The target is a polyketide cyclase from Roseateles, or possibly one domain of it. The site considered here combines helix, strand and loop residues, with aromatic and aliphatic side chains alongside charged ones.

Target sequence: MNHHISESTVPDAGHVAVIERYLDRLEASDVEGIVALFTEDAQVVSPFLGGMSPRPFFEKVRDASGQSRIEVLDILLSARGGSRAMAYFVYHWQLRDGTEVRFDCVDVFDFNEQGRIQRMTIVYDTHPVRALVGDKYA

Starting design, a helical minibinder of 91 residues: SSEYERQLEELFREILEAIDDPEDREEARELQERIMELFRRIESAGGGGSEEDYEEFYEAARALIRILDDDDKTILMFKLFFLIMAILADN

Backbone model:
Amino acid sequence: MNHHISESTVPDAGHVAVIERYLDRLEASDVEGIVALFTEDAQVVSPFLGGMSPRPFFEKVRDASGQSRIEVLDILLSARGGSRAMAYFVYHWQLRDGTEVRFDCVDVFDFNEQGRIQRMTIVYDTHPVRALVGDKYA
Amino acid sequence: SSEYERQLEELFREILEAIDDPEDREEARELQERIMELFRRIESAGGGGSEEDYEEFYEAARALIRILDDDDKTILMFKLFFLIMAILADN
């Protein structure tokens, strides 16, 4: 009878550093710097838009953005080890017309063996958004 | 009657003004009417809306977002995206 034991690895400081760079570059609207972190065949998966290549996705974000701030809450590593990590943060997003949107976000990153992002899955929590939208449309 | 209803009405007016193609504008108008109808049903149910109503709301919103998926409409697209997400989170 075989006994299978899952072993966790030491957290990969390289993945943490990539995520930190991603968040810094996202805050700066640095599309070229963001895309450089991804593989050529990578996907960003998000609600309503589904899977997209990173460049067109982050160009949309930049094109809509004024100034943004990112408040990092934590960077989390997979209990299974290996190629997955997560960023947990608050995105204080100002659209170019001055509208402000605040949401909690979890990005799930899947890395290739070279430490580049192969897939990023975005999970939003927009509750509550009322104060932001109310001021603009009141 | 909610603040969300007022926000949807104002955003929908902006969206229709931004769409130049008459066929897209008519489709957007129809989607907006459907979204508003479903929103009112979901809101009046106080979080007890049917699964079918939530699915239809999501799909109508997705279709409208696709109409706005254009380089010159990205602000409106994201405004709609996040307003819909906020409505779903609250209901």

All structures and binding effects below were computed, and only experiments could confirm them. Each step altered the best design so far, called the reference, and was compared with it. Substitutions always refer to the binder.

The first step was Lys79Tyr, in helix 4. The lysine lay against the target's Leu95 and Thr99 and formed a salt bridge with its Asp97. Introducing tyrosine sharply lowered the predicted affinity, and no reliable complex emerged. Lysine offers a greasy stem with a charged tip, a combination that a neutral, rigid ring probably could not replace.

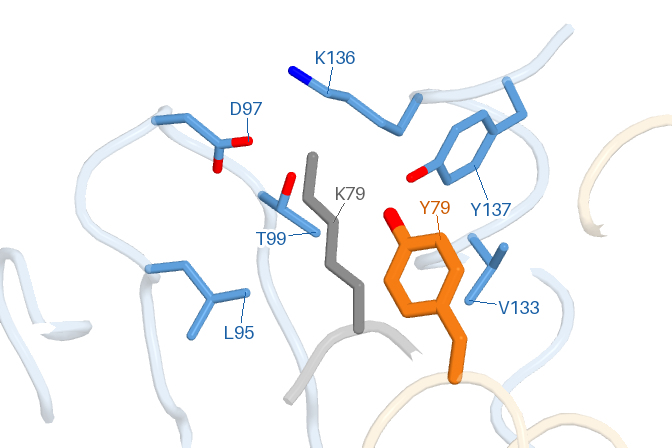
Lys79Tyr laid onto the earlier pose near target Leu95, Asp97 and Thr99, with the old side chain gray, the new one orange and target residues blue. Each close-up shows one of several predicted models, with close polar atoms joined by dashes; the description keeps to bonds found in a majority of the models.

Ala86Val enlarged a helix 4 residue that grazed the target's Thr126 and Val129. With valine, the modelled grip was about the same. It rested on target Val129, while binder Phe82 lost target Val101, so gain and loss may have cancelled.

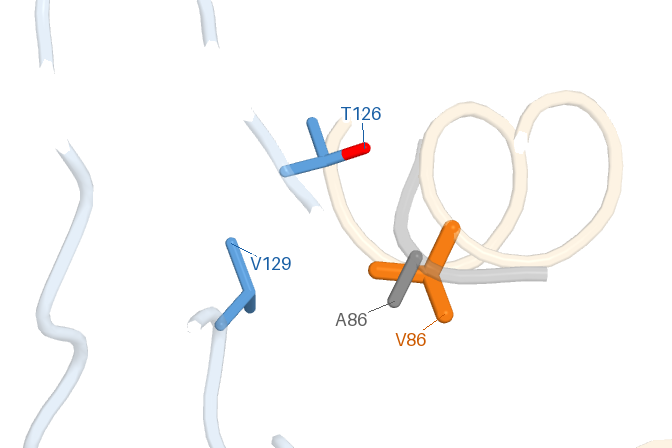
Ala86Val beside target Thr126 and Val129.

Thr74Phe placed a ring where helix 4 had brushed the target's Lys60, Asp63 and Ala64. For this substitution, the model expected binding to fall. Phenylalanine leaned on Lys60, but the binder shifted and its Ile84 left target Phe48. A wholly nonpolar ring may have suited this charged edge poorly.

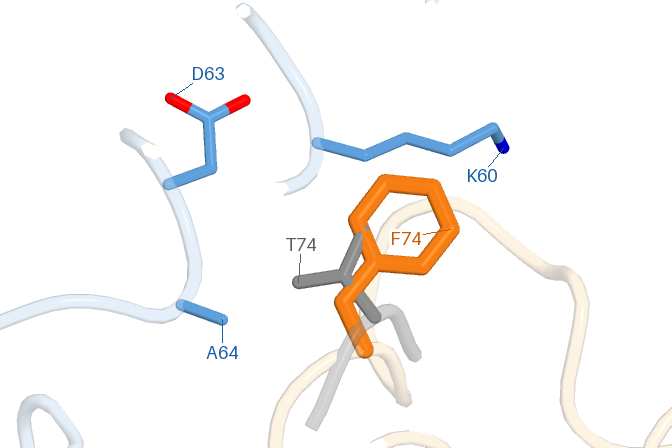
Thr74Phe with target Lys60, Asp63 and Ala64.

Met85Ser shortened a helix 4 side chain that packed against the target's Pro47, Phe48 and Thr126. The predicted consequence for complex formation was a loss. Serine made no lasting contact, and as the pose moved, binder Phe81 lost target Pro47 and binder Lys79 lost target Thr99. Methionine's nonpolar reach apparently helped seat the helix.

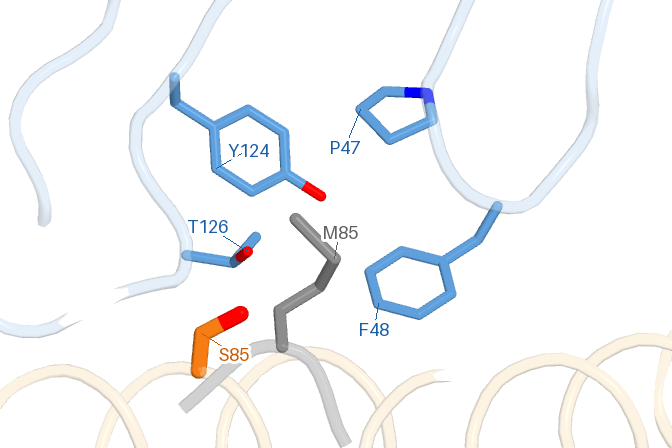
Met85Ser near target Pro47, Phe48 and Thr126.

Leu11Asn changed a helix 1 residue with no stable hold on the target. Introducing asparagine greatly reduced the predicted affinity and left the binding mode uncertain. Interface contacts did not explain this, though leucine may have supported the binder's own fold.

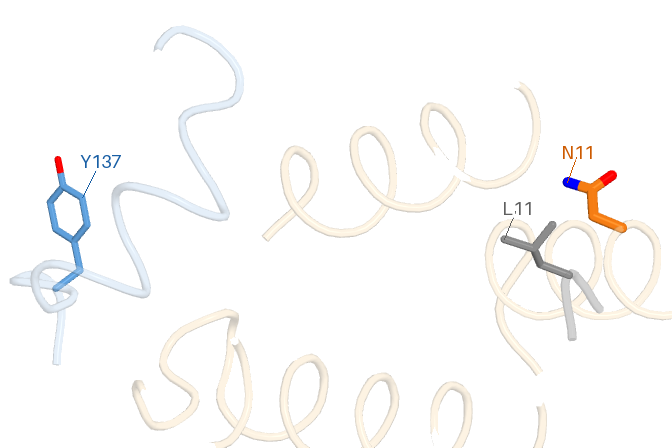
Leu11Asn with target Tyr137.

Asp90Asn removed a charge at the end of helix 4, where aspartate hydrogen-bonded to the target's His127. With asparagine, the binder was predicted to grip about equally well. The bond disappeared and the pose shifted, suggesting that this contact contributed little.

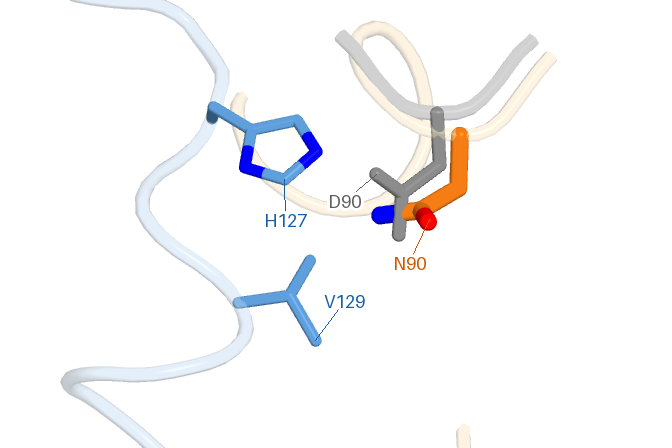
Asp90Asn near target His127 and Val129.

The next step combined Glu56Asp, Arg66Lys and Ile75Val. The first two positions, in helix 3, had no regular target partner, while Ile75 in helix 4 sat against the target's Ala64 and Asp97. For this trio, the model expected binding to rise, and it became the reference. Asp56 stayed out of contact, Lys66 skimmed target Phe48, and Val75 added target Arg96 to the old partners. In the shifted pose, binder Asp90 formed a salt bridge with target Arg130, although binder Lys79 lost target Thr99. The smaller valine may have let the helix settle, but no single substitution could be credited.

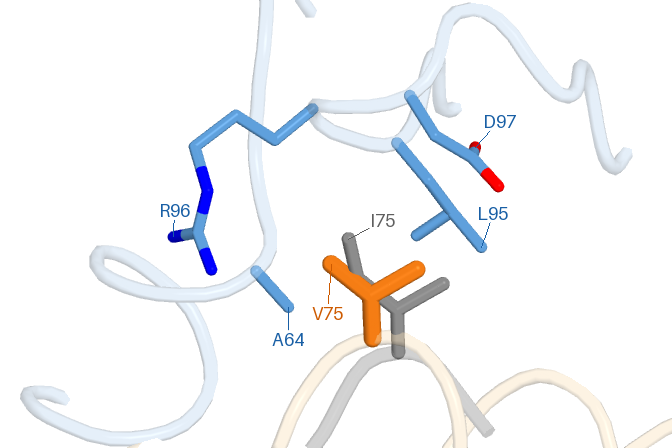
Ile75Val among target Ala64, Arg96 and Asp97.

Glu3Val, Thr74Val and Met77Gln came together. Glu3 in helix 1 touched the target's Lys136, Thr74 lightly met the edge around its Lys60, and Met77 in helix 4 rested on its Leu49. The computed effect on complex formation was a loss. Val3 lost contact, Val74 packed against target Lys60, Asp63 and Ala64, and Gln77 traded Leu49 for a hydrogen bond to Lys60. The new contacts perhaps failed to repay those surrendered.

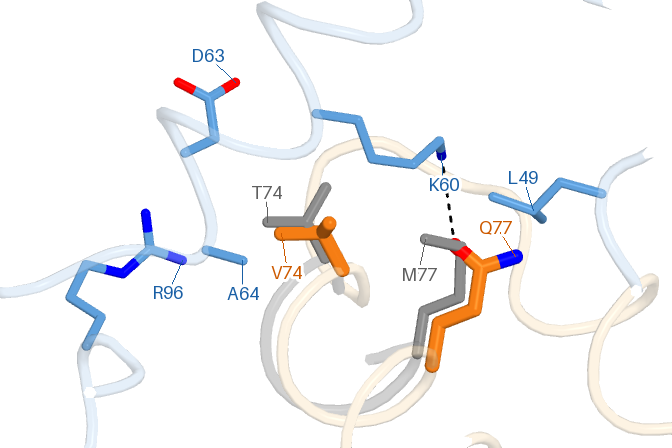
Thr74Val and Met77Gln near target Leu49, Lys60, Asp63 and Ala64.

Phe78Leu replaced a helix 4 ring nestled among the target's Lys60, Val61, Ala64 and Trp93. Introducing leucine cut the predicted affinity severely. Leucine kept Trp93 and reached target Leu95 but let go of the others, and the binder moved, breaking its salt bridge to target Arg130. Being hydrophobic was apparently insufficient without the ring's breadth.

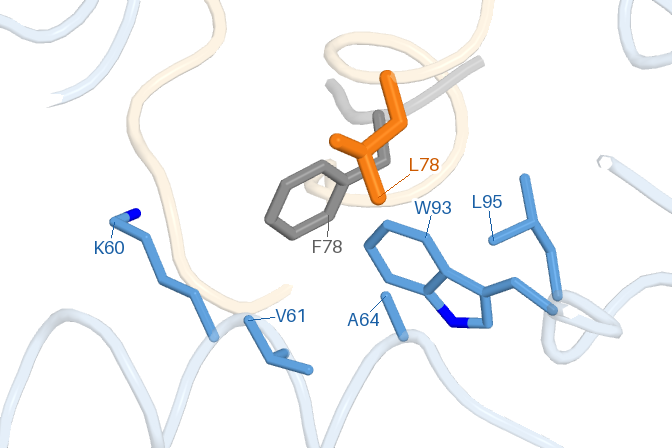
Phe78Leu with target Lys60, Val61, Ala64, Trp93 and Leu95.

Another step joined Glu3Tyr, Arg6Gly and Arg62Leu. Glu3 met the target's Lys136, Arg6 in helix 1 had no steady partner, and Arg62 in helix 3 lay on the target's Phe48. With these changes, the modelled grip weakened. Tyr3 moved to target Val133, Gly6 stayed out of contact and Leu62 kept Phe48, while binder Met77 and Phe82 lost target Leu49 and Tyr124, respectively. Glycine may have loosened its helix, but its effect was not isolated.

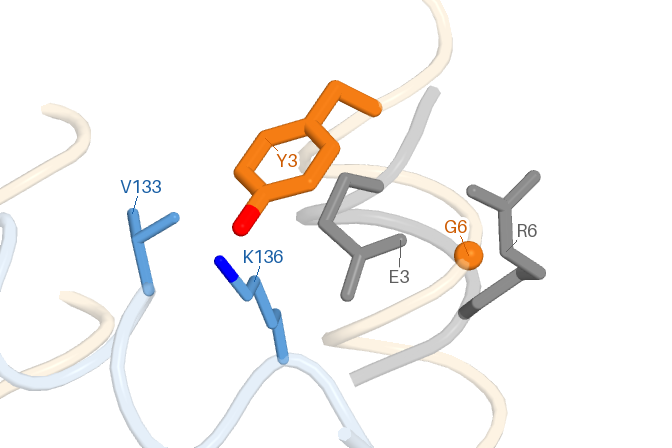
Glu3Tyr and Arg6Gly with target Val133 and Lys136.

Met85Asn returned to the methionine covering the target's Pro47, Phe48 and Thr126. For asparagine, binding was expected to fall. It only grazed the surface, and the displaced binder lost Phe81's contact with target Pro47, Phe82's with target Tyr124 and the bridge to target Arg130. Like serine, it was probably too short and polar.

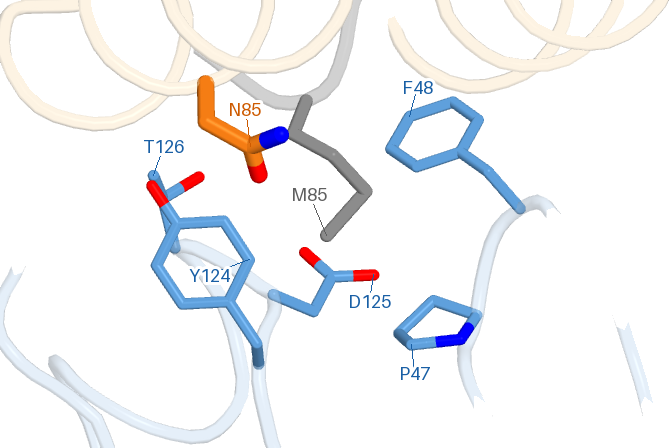
Met85Asn near target Pro47, Phe48, Tyr124 and Thr126.

Thr74Ser removed a methyl group from the residue brushing the target's Lys60, Asp63, Ala64 and Arg96. The predicted consequence was essentially no difference, so the reference stood. Serine settled against the first three, and binder Asp69 and Met77 packed on target Lys60, but binder Phe82 lost target Tyr124. The methyl seemed dispensable.

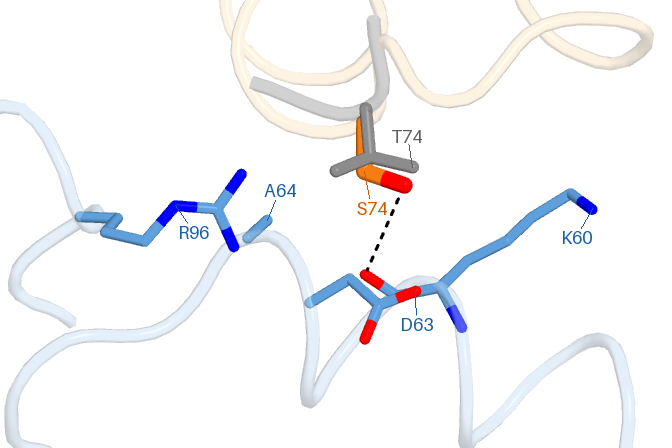
Thr74Ser beside target Lys60, Asp63, Ala64 and Arg96.

Glu43Lys, Tyr58Phe and Met85Tyr were tried together. Glu43 in helix 2 made no persistent contact, Tyr58 in helix 3 lay on the target's Phe48, and Met85 spanned its Pro47, Phe48 and Thr126. Introducing all three lowered the predicted affinity. Lys43 remained uninvolved and Phe58 kept Phe48, but Tyr85 packed only on target Tyr124. The pose shifted, with the same losses elsewhere as for Met85Asn, which suggested, without proving, that position 85 was responsible.

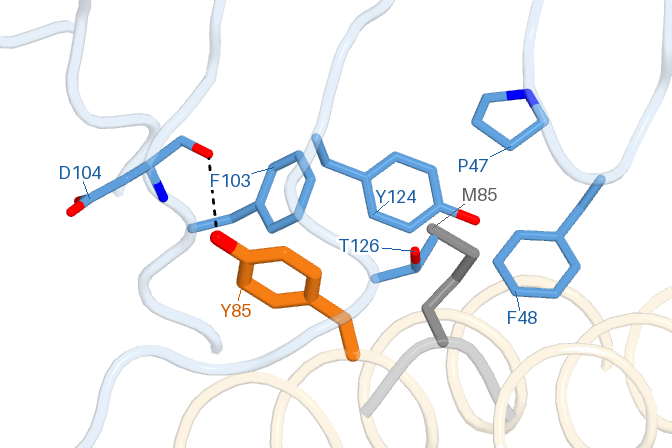
Met85Tyr with target Pro47, Phe48, Tyr124 and Thr126.

Val75Gln altered the residue tucked against the target's Ala64, Arg96 and Asp97. With glutamine, the predicted grip was far weaker. Only Arg96 remained in contact, and binder Phe82 lost target Tyr124. This spot probably favored a compact, branched, nonpolar side chain.

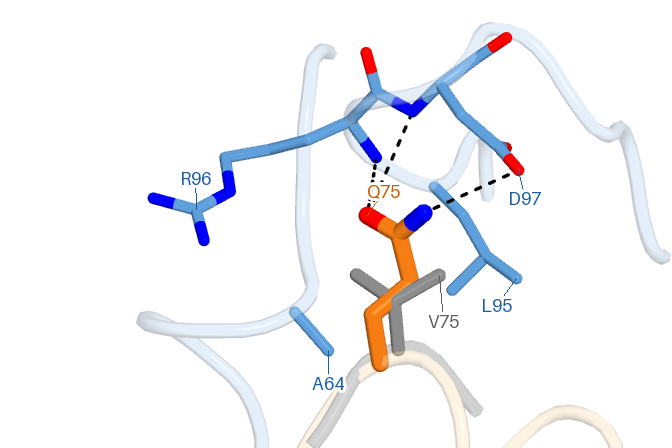
Val75Gln near target Ala64, Arg96 and Asp97.

Ile65Met exchanged a helix 3 residue resting on the target's Phe48. For methionine, the model expected binding to decline. Phe48 was still contacted and binder Met85 gained target Tyr124, so the contacts offered no explanation. Isoleucine's stiffer shape may have mattered.

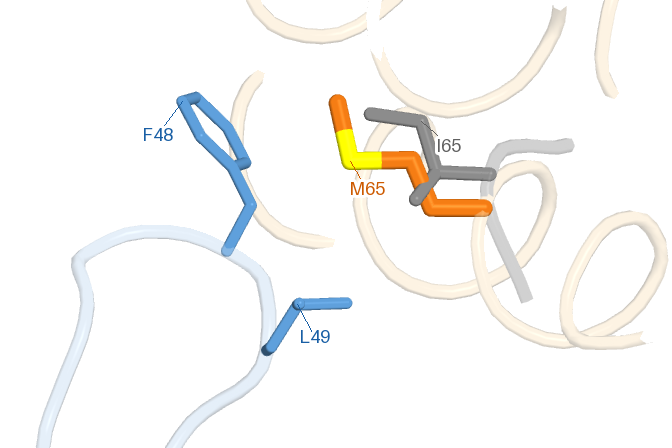
Ile65Met beside target Phe48 and Leu49.

Thr74Tyr revisited the light contact with the target's Lys60, Asp63, Ala64 and Arg96. The predicted consequence for complex formation was a gain, making this the new reference. Tyrosine packed against Lys60 and Asp63. Its ring could cover the lysine's stem while its hydroxyl suited the polar surroundings. That might explain the contrast with phenylalanine, although phenylalanine was tested in an earlier reference.

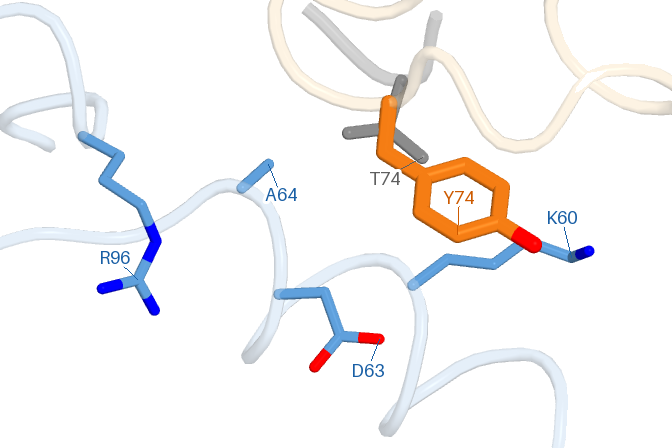
Thr74Tyr with target Lys60, Asp63, Ala64 and Arg96.

Ile65Asp, Tyr74Asp and Leu88Asp added negative charge. Ile65 lay on the target's Phe48, Tyr74 on its Lys60 and Asp63, and Leu88 in helix 4 had no firm target contact. Introducing the aspartates drastically lowered the predicted affinity, and the binder could not be placed with confidence. Lost packing, repulsion from target Asp63 or a destabilized fold could each have contributed.

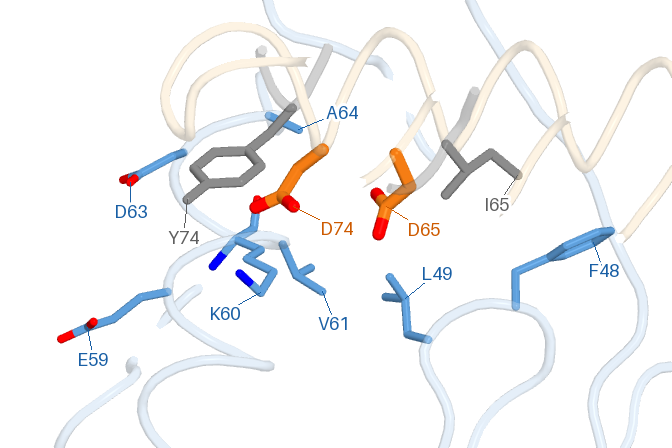
Tyr74Asp and Ile65Asp laid onto the earlier pose near target Phe48, Lys60 and Asp63.

Tyr58Lys replaced a ring that packed on the target's Phe48 and hydrogen-bonded to its backbone. With lysine, the modelled grip was about unchanged, and tyrosine was kept. Lysine preserved the packing without the bond, suggesting that its stem was an adequate stand-in.

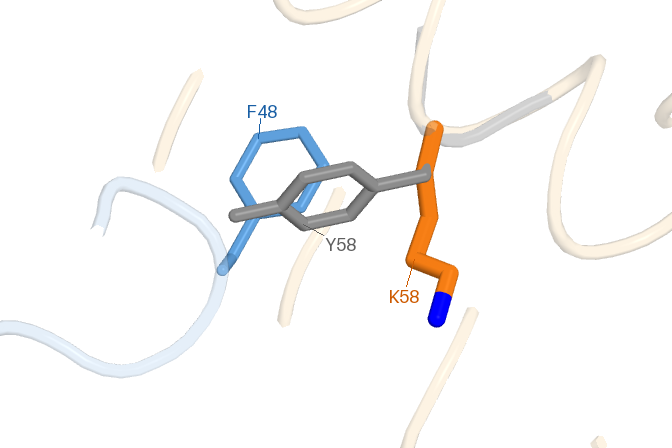
Tyr58Lys beside target Phe48, with the old binder laid onto the new pose.

Phe82Met changed a helix 4 ring set against the target's Trp93, Val101, Phe103 and Tyr124. For methionine, the model expected binding to fall. It retained only Val101 and Phe103, and binder Tyr58 lost its bond to the target backbone. A slender chain probably could not span this aromatic patch.

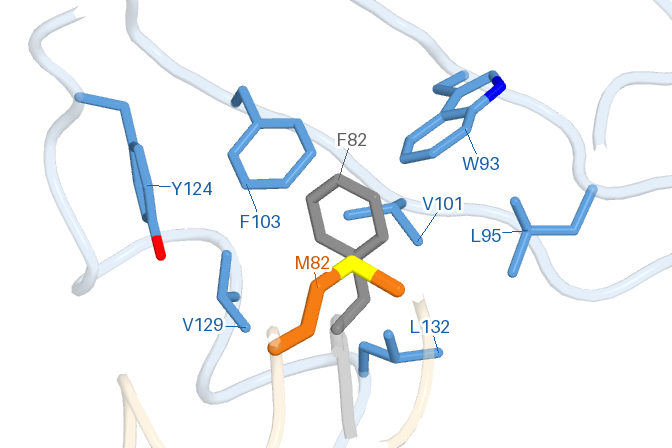
Phe82Met among target Trp93, Val101, Phe103 and Tyr124.

The best design overall therefore carried Glu56Asp, Arg66Lys, Thr74Tyr and Ile75Val. Its interface was modelled with confidence, and its predicted binding was far better than the starting design's.

Final sequence: SSEYERQLEELFREILEAIDDPEDREEARELQERIMELFRRIESAGGGGSEEDYEDFYEAARALIKILDDDDKYVLMFKLFFLIMAILADN

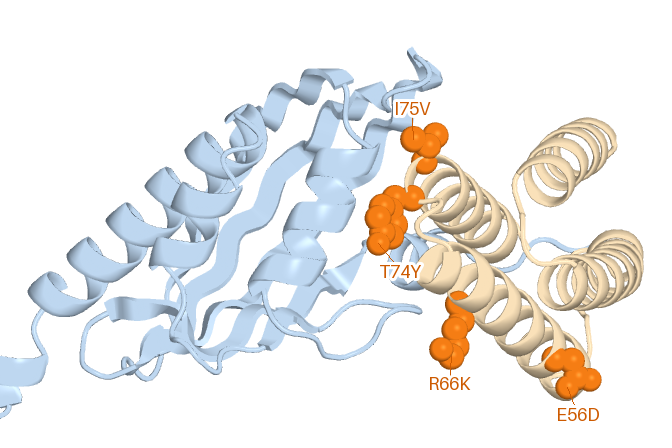
The whole final complex, with the target pale blue, the binder pale orange and side chains that differ from the start as orange spheres.

The predictions favored an interface carried by binder helix 4, with phenylalanines at 78 and 82 against the target's Trp93 and its neighbors, and flexible, nonpolar methionine at 85. Binder Phe81 and Ile84, never varied, joined helix 3 around target Phe48, where isoleucine was preferred at 65 and position 58 accepted lysine as well as tyrosine. Along the charged edge, the predictions favored lysine at binder position 79 to pair with target Asp97, a compact branched residue at 75, and tyrosine at 74 against target Lys60 and Asp63. They argued against shrinking the central rings, putting polar side chains at 75 or 85, using a purely nonpolar ring at 74, and making Leu11 polar, even though it had no steady contact with the target.